Researcher: This site mixes tyrosine rings and small greasy side chains, mostly on helices, with a charged arginine and glutamate. How does a binder cover the nonpolar surface without cutting those charges off from water? The target is an ECF-subfamily RNA polymerase sigma-70 factor from unclassified Oscillospiraceae, possibly just one domain of it, and the binder is a nanobody.

Target sequence: MEYVNQYADDVLRLCVYYLGGIEDAKEAFLQVFSEAARKGNPKRTTLFSIVRNVCVADVFPDDNEEELFKYYFGLNDREISEILGKRVLVGA

Starting nanobody: QVQLQESGGGLVMTGGSLRLSCAVSGRTEGILIFAWFRQAPGKEREFVSGMNTIFRITYSADSVKDRFTISRDKTKNTVYLQMNSLKPEDTAVYYCAASRVPDFSGRLRLEEVDYWGQGTQVTVSS

The two are predicted to dock like this:
Amino acid sequence: MEYVNQYADDVLRLCVYYLGGIEDAKEAFLQVFSEAARKGNPKRTTLFSIVRNVCVADVFPDDNEEELFKYYFGLNDREISEILGKRVLVGA
Amino acid sequence: QVQLQESGGGLVMTGGSLRLSCAVSGRTEGILIFAWFRQAPGKEREFVSGMNTIFRITYSADSVKDRFTISRDKTKNTVYLQMNSLKPEDTAVYYCAASRVPDFSGRLRLEEVDYWGQGTQVTVSS
Repeated sequence: MEYVNQYADDVLRLCVYYLGGIEDAKEAFLQVFSEAARKGNPKRTTLFSIVRNVCVADVFPDDNEEELFKYYFGLNDREISEILGKRVLVGA
Repeated sequence: QVQLQESGGGLVMTGGSLRLSCAVSGRTEGILIFAWFRQAPGKEREFVSGMNTIFRITYSADSVKDRFTISRDKTKNTVYLQMNSLKPEDTAVYYCAASRVPDFSGRLRLEEVDYWGQGTQVTVSS
């Protein structure tokens, strides 16, 4: 899948950020792309939403998430809003 | 505007240790890499060691990677370089550097540096 090659590094790095280590991030990475396969050709913000759902269960020890999205990934405010779940689930 | 001020340089014997400090101040939001570079007389300034501020991953040049360790005390806004097993070829002016480049590994190329310190001299004698 082309989107896997295109975004694999971004997804893994975001998993590392949330989970704090590469070993846990590898398992989450596989789960993210397993779930993404059901969505056809997902864009990067959709993949990042899936990462958050997989990785952020109870406690998140680091609150630099906005700086990560804005300065490391270069996302604009609209893209960040999409990832943080500003959408209401329609027809869920 | 980011200000970087190095300290801790000096004269040290071969095999000795030295710890450099870099005091960081100013508008640091969006700084993603802190690094140390060095410049020996007559040579180009070269990368020594760097770290990513968000992932806390570090990267060091092959010539120093088992001897030098970069670290950061966020509460003191200070970046350090611990230098062990020093050799005469480590003699150089050492510079603290900062960059907004979004690199995961902590590696930093010379042209990617946004802010430089003034430098501190390290001299390793036999």

Modeller: All structures and binding effects here are computed rather than measured, and may be mistaken. Numbering runs sequentially along each chain, with no antibody scheme. The nanobody starts with nonpolar side chains from its three binding loops at the interface: Leu32 in CDR1, Ile54 and Phe55 in CDR2, and Pro102 and Phe104 in CDR3. They face the target's Arg13, Val16, Tyr17, Glu67, Leu68, Tyr71 and Tyr72.

Researcher: What happens with Glu29Pro, Gly30Pro and Phe34Leu together in CDR1?

Modeller: Predicted binding is reduced. Glu29 and Gly30 only graze the target's Tyr71, and Phe34 has no stable contact with the target. The variant cannot be placed with confidence. Prolines restrict the backbone, and a smaller residue at 34 might weaken the loop's support, but these effects cannot be separated. The starting design remains the best design so far.

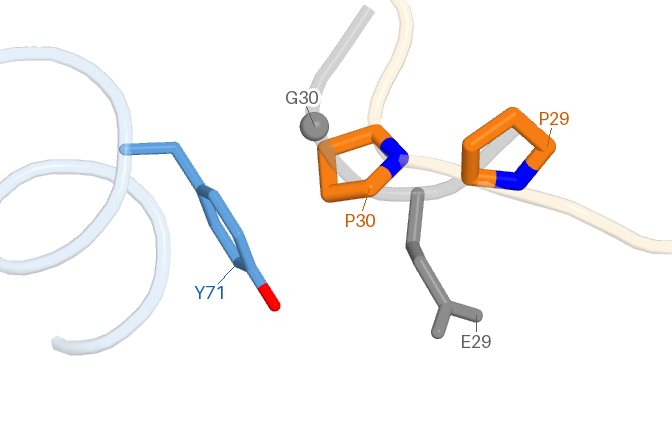
Gly30Pro and Glu29Pro near the target's Tyr71, with old side chains in gray, new ones in orange and target residues in blue. Here and below, any dashes link polar atoms that lie close in one sampled model; the discussion ignores those that don't recur across predictions.

Researcher: And Phe55Leu, in CDR2?

Modeller: It is predicted to be very damaging. Phe55 lies among the target's Arg13, Tyr17, Leu68 and Tyr72, whereas the leucine variant has no reliable pose. Leucine is still hydrophobic, so I infer that the size and flat face of the ring matter here.

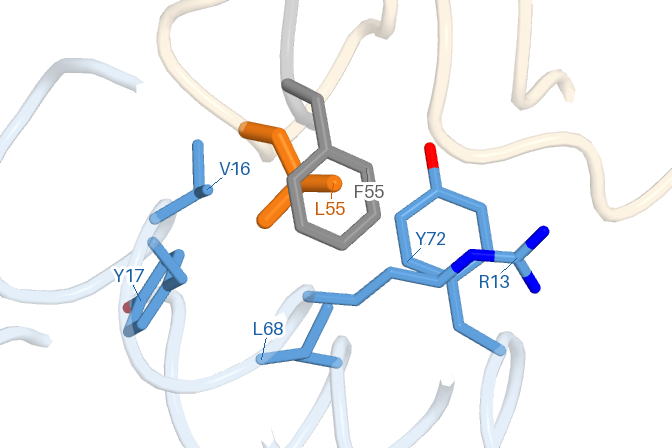
Phe55Leu with the target's Arg13, Val16, Tyr17, Leu68 and Tyr72.

Researcher: How does Leu32Val fare in CDR1?

Modeller: It scores far below the starting design. Leu32 rests against the target's Tyr71 and Tyr72, and with valine the binding arrangement becomes uncertain. Having one carbon fewer, valine may cover too little of the tyrosine surface.

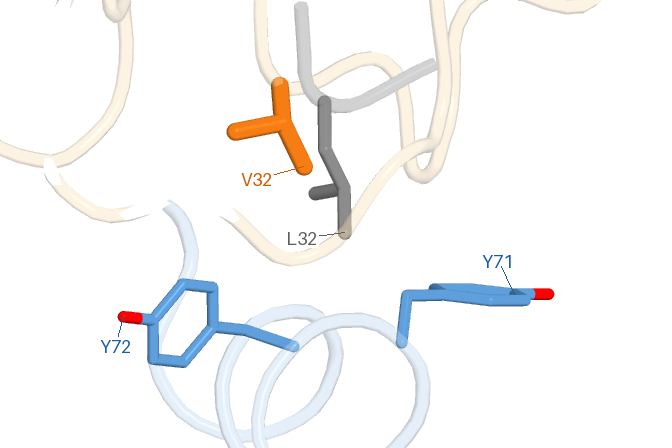
Leu32Val beside the target's Tyr71 and Tyr72.

Researcher: What about Phe104Thr, in CDR3?

Modeller: That design is predicted to bind much more weakly. Phe104 covers the target's Arg13 and Val16, and no dependable complex emerges with threonine. A ring can lie along an arginine while also shielding a valine, which a short, polar side chain probably cannot do.

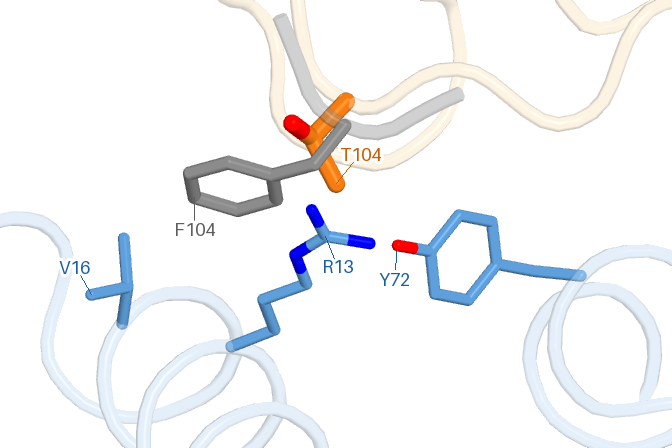
Phe104Thr with the target's Arg13, Val16 and Tyr72.

Researcher: Suppose we combine Phe55Glu, Pro102Gln and Asp103Phe.

Modeller: The combination is predicted to be strongly deleterious. Originally Phe55 occupies the middle of the site, Pro102 leans on the target's Tyr72, and Asp103 just brushes that tyrosine. The new contacts are too uncertain to describe. Glutamate might pair with the target's Arg13, but burying a charge among nonpolar groups is costly. Either CDR3 mutation could also contribute.

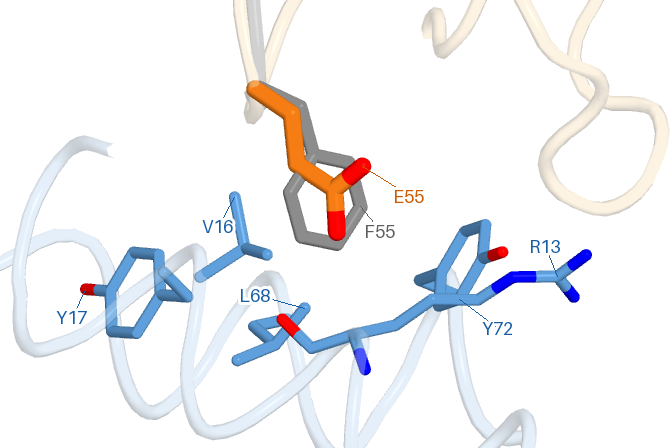
Phe55Glu laid onto the earlier design's pose, with the target's Arg13, Val16, Tyr17, Leu68 and Tyr72.

Researcher: What do Leu32Phe, Pro102Phe and Asp103Gly do together?

Modeller: Predicted binding is greatly reduced. All three original residues border the target's Tyr72, Asp103 only marginally, and the variant has no trustworthy placement. The added rings may crowd that tyrosine, while exchanging proline and introducing glycine may loosen CDR3. No single mutation can be blamed.

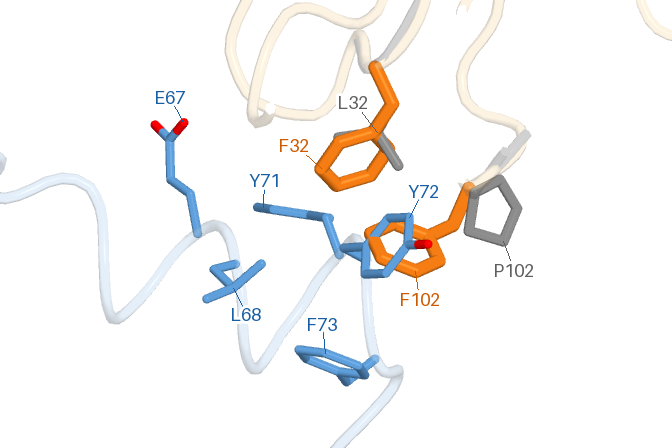
Leu32Phe and Pro102Phe laid onto the earlier design's pose, with the target's Glu67, Leu68, Tyr71, Tyr72 and Phe73.

Researcher: And Ile54Lys with Pro102Ala and Asp103Gly?

Modeller: This design also scores far below the start. Ile54 sits against the target's Tyr17, Glu67 and Leu68, and the variant's position is unresolved. Lysine could in principle pair with Glu67, but its charge may suit the other neighbours poorly. The proline ring next to the target's Tyr72 goes too, so the cause is ambiguous.

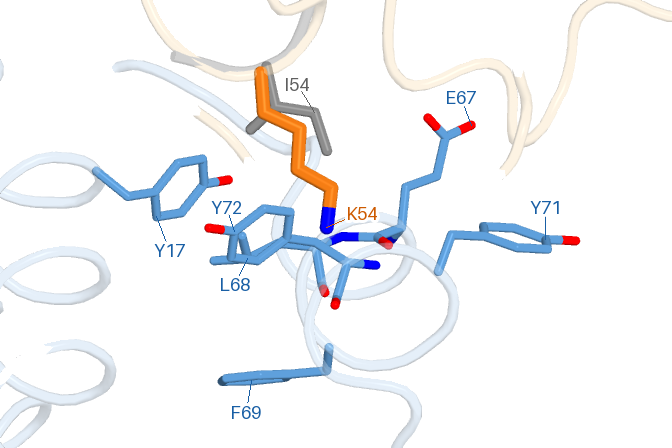
Ile54Lys laid onto the earlier design's pose, with the target's Tyr17, Glu67, Leu68, Phe69, Tyr71 and Tyr72.

Researcher: What does Pro102Leu do alone?

Modeller: It is predicted to be highly damaging. Pro102 meets the target's Tyr72, but the leucine variant yields no convincing complex. Proline offers a compact ring that sits well against aromatic faces, and it also constrains the backbone. Leucine's greasiness seems not to make up for losing those features.

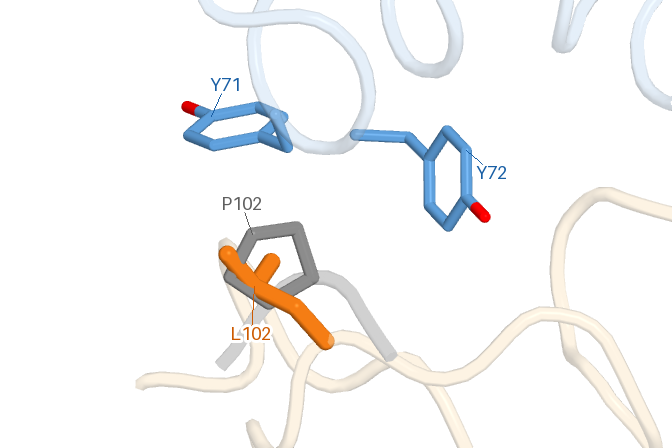
Pro102Leu near the target's Tyr71 and Tyr72.

Researcher: How about Phe104Val?

Modeller: Predicted binding is sharply reduced. The ring that spans the target's Arg13 and Val16 is gone, and the pose is again uncertain. Valine is nonpolar yet fares badly like threonine, which suggests that this position needs reach or an aromatic face. We still have the starting design as our reference.

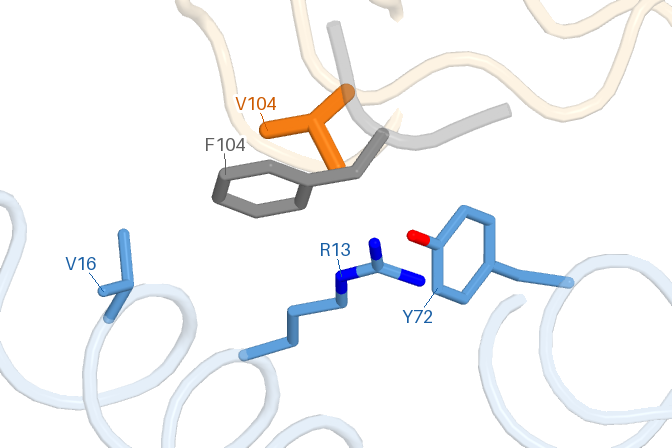
Phe104Val with the target's Arg13, Val16 and Tyr72.

Researcher: What comes of Glu29Pro and Gly30Pro with Ile54Phe?

Modeller: Predicted binding is improved, and this becomes the best design so far. Phe54 keeps isoleucine's contacts with the target's Tyr17, Glu67 and Leu68, and extends to Asn64 and Tyr72. Pro30 settles against the target's Tyr71, which glycine only skimmed, while Pro29 has no persistent contact. The broader ring and a stiffer CDR1 may both help, but the credit belongs to the set. The same prolines accompanied a loss alongside Phe34Leu, so their partner mutation matters.

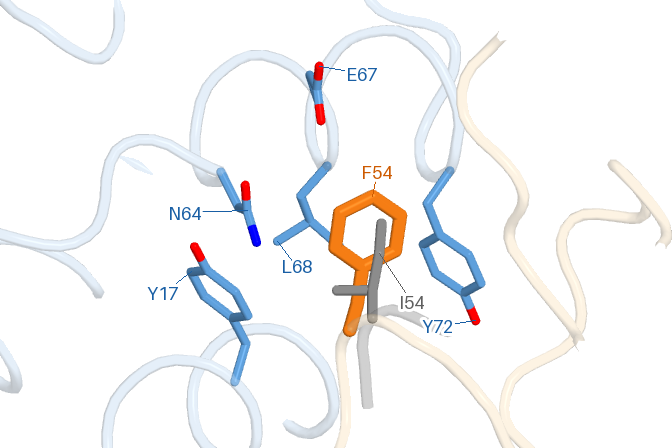
Ile54Phe with the target's Tyr17, Asn64, Glu67, Leu68 and Tyr72.

Researcher: Starting from that design, what does Leu32Pro do?

Modeller: It is predicted to bind more weakly. Leucine touches the target's Tyr71 and Tyr72, but Pro32 holds neither. Pro29 picks up Tyr71, while Phe54 loses the target's Tyr17 and Asn64. Proline at 32 seems to remove useful packing and shift the fit beyond its own loop, so Leu32 stays.

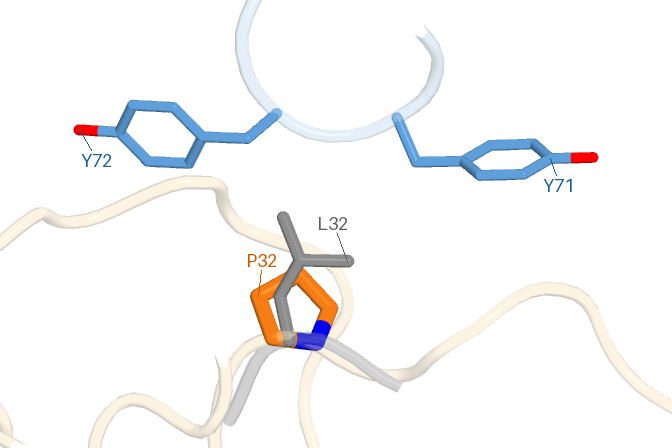
Leu32Pro near the target's Tyr71 and Tyr72.

Researcher: What about Pro30Gly, Pro102Phe and Asp103Gly?

Modeller: Together they are predicted to be severely deleterious. They remove the prolines resting on the target's Tyr71 and Tyr72, along with the aspartate at the edge of Tyr72, and no clear binding mode remains. Both loops may become too flexible, though the individual contributions are unknown.

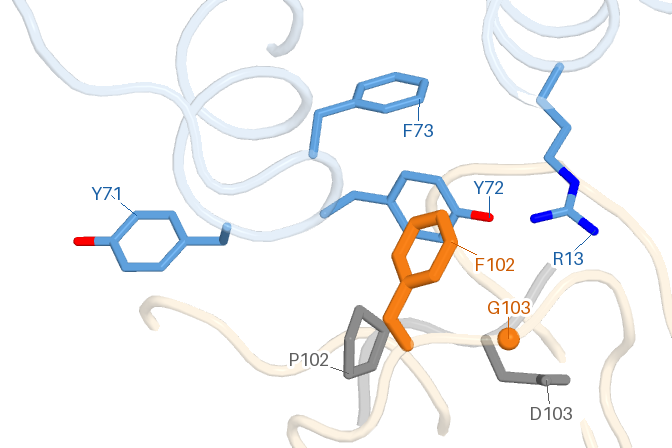
Pro102Phe and Asp103Gly laid onto the earlier design's pose, with the target's Arg13, Tyr71, Tyr72 and Phe73.

Researcher: And Leu32Val, Phe55Val and Pro102Ile?

Modeller: That design scores far below the best design so far. Each replaced residue contacts the target's Tyr72, and the variant cannot be positioned reliably. All the replacements are hydrophobic, so shape presumably matters around this tyrosine. Leu32Val was already very damaging alone in the starting design, which leaves the other mutations' share unclear.

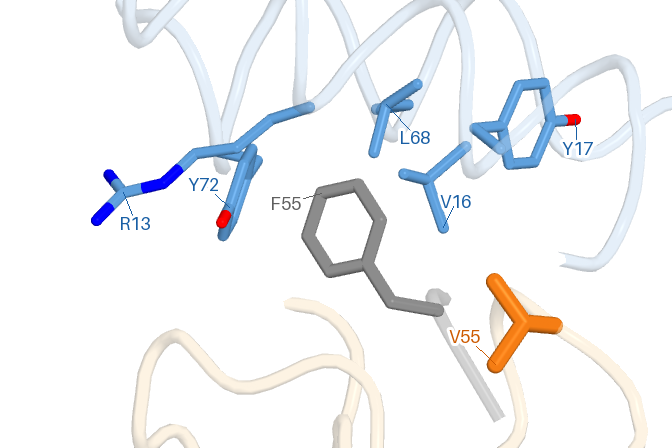
Phe55Val with the target's Arg13, Val16, Tyr17, Leu68 and Tyr72.

Researcher: What is the effect of Phe54Leu?

Modeller: Predicted binding is greatly reduced. Leu54 retains the target's Asn64 and Leu68 but loses Tyr17, Glu67 and Tyr72, and the binder's Leu32 parts from Tyr71. This isolates a preference for phenylalanine over leucine, probably because the ring bridges the tyrosines. It does not tell us how much of the earlier gain over isoleucine comes from the ring.

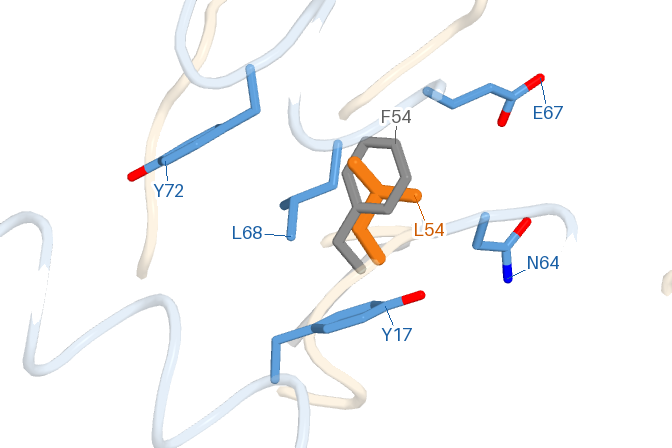
Phe54Leu with the target's Tyr17, Asn64, Glu67, Leu68 and Tyr72.

Researcher: And next door, Phe55Trp?

Modeller: It is predicted to be strongly damaging. Phenylalanine fits among the target's Arg13, Tyr17, Leu68 and Tyr72, but tryptophan gives no credible pose. Since smaller leucine also fares badly, I infer a space closely matched to a single ring. Phe55 is kept.

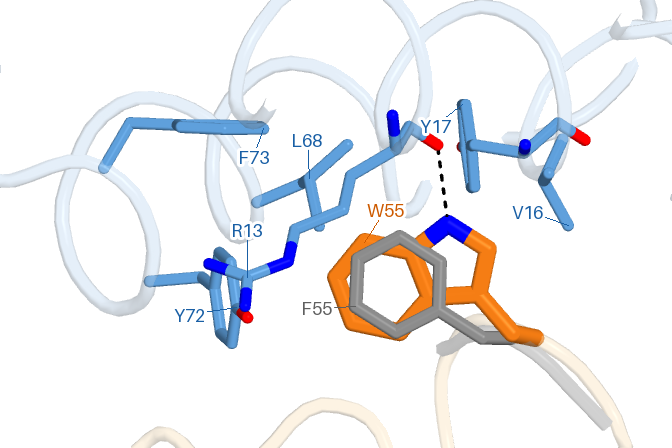
Phe55Trp with the target's Arg13, Val16, Tyr17, Leu68, Tyr72 and Phe73.

Researcher: What does Val101Lys do in CDR3?

Modeller: This mutation is predicted to be beneficial and joins the best design so far. Neither valine nor lysine makes a lasting contact with the target, so the contacts do not explain the gain. Lysine might influence loop shape or complement the target's overall negative charge, but that is conjecture.

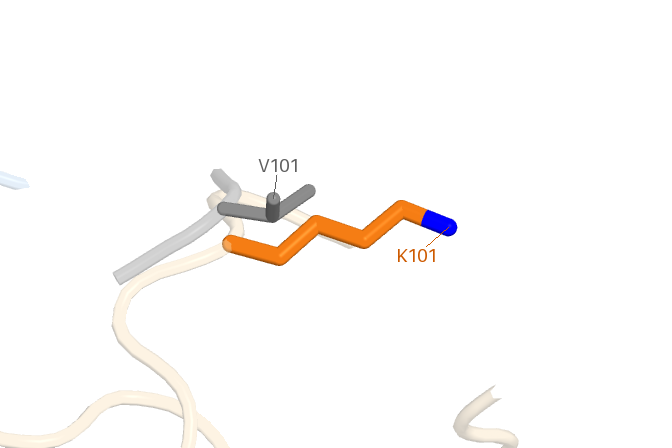
Val101Lys, with no target residue close enough to be drawn.

Researcher: With that lysine in place, how does Leu32Ile fare?

Modeller: The design is predicted to bind more tightly, so the mutation is carried forward. Ile32 keeps the target's Tyr72 but gives up Tyr71, and the binder's Phe55 loses contact with the target's Leu68. Those losses do not account for the improvement. Isoleucine retains leucine's volume, unlike valine or proline, and its branching may seat it better against Tyr72.

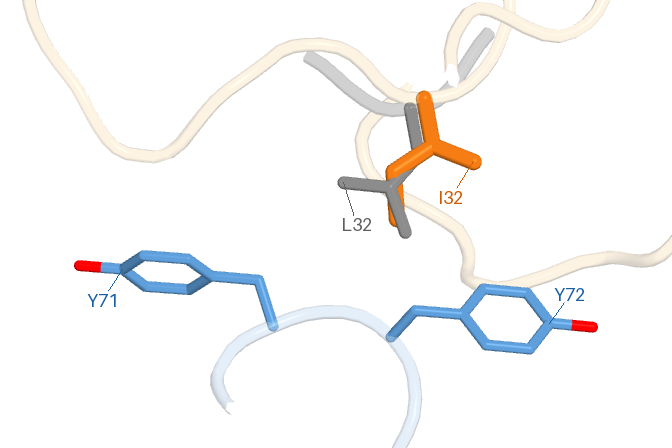
Leu32Ile beside the target's Tyr71 and Tyr72.

Researcher: Which design is best overall?

Modeller: The one carrying Glu29Pro, Gly30Pro, Leu32Ile, Ile54Phe and Val101Lys. Its predicted binding is greatly improved over the start, and its interface is modelled with confidence.

Final nanobody: QVQLQESGGGLVMTGGSLRLSCAVSGRTPPIIIFAWFRQAPGKEREFVSGMNTFFRITYSADSVKDRFTISRDKTKNTVYLQMNSLKPEDTAVYYCAASRKPDFSGRLRLEEVDYWGQGTQVTVSS

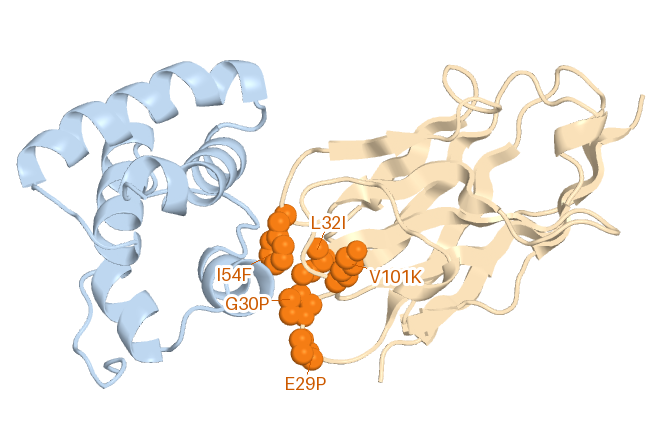
The whole final complex, with the target in pale blue, the binder in pale orange and side chains that differ from the start as orange spheres.

Researcher: So what does this target want from a binder?

Modeller: The predictions favor closely fitted nonpolar side chains around the target's tyrosines. In the final design, the binder's Phe54 covers the target's Tyr17, Glu67, Leu68 and Tyr72. Phe55 meets Arg13, Val16, Tyr17 and Tyr72, and Phe104 also covers Arg13 and Val16. Phenylalanine is the preferred residue among those tried at all three positions.

Against the target's Tyr72, the predictions favor proline at binder position 102 and a leucine-sized aliphatic side chain at 32, preferably isoleucine. The binder's Pro29 and Pro30 finish against the target's Tyr71, with Pro30 also touching Glu67, though their benefit is not isolated. Lysine is favored at binder position 101 without a direct contact. The framework's Lys74 forms a modelled hydrogen bond to the target's Asn64, but its value is untested.

The predictions argue against leucine at binder positions 54, 55 or 102, tryptophan at 55, small side chains at 104, and valine or proline at 32. Charges at 54 or 55 also look unpromising, though they appear only in combined mutations. At this site, a hydrophobic side chain seems to help only when its size and shape suit its position.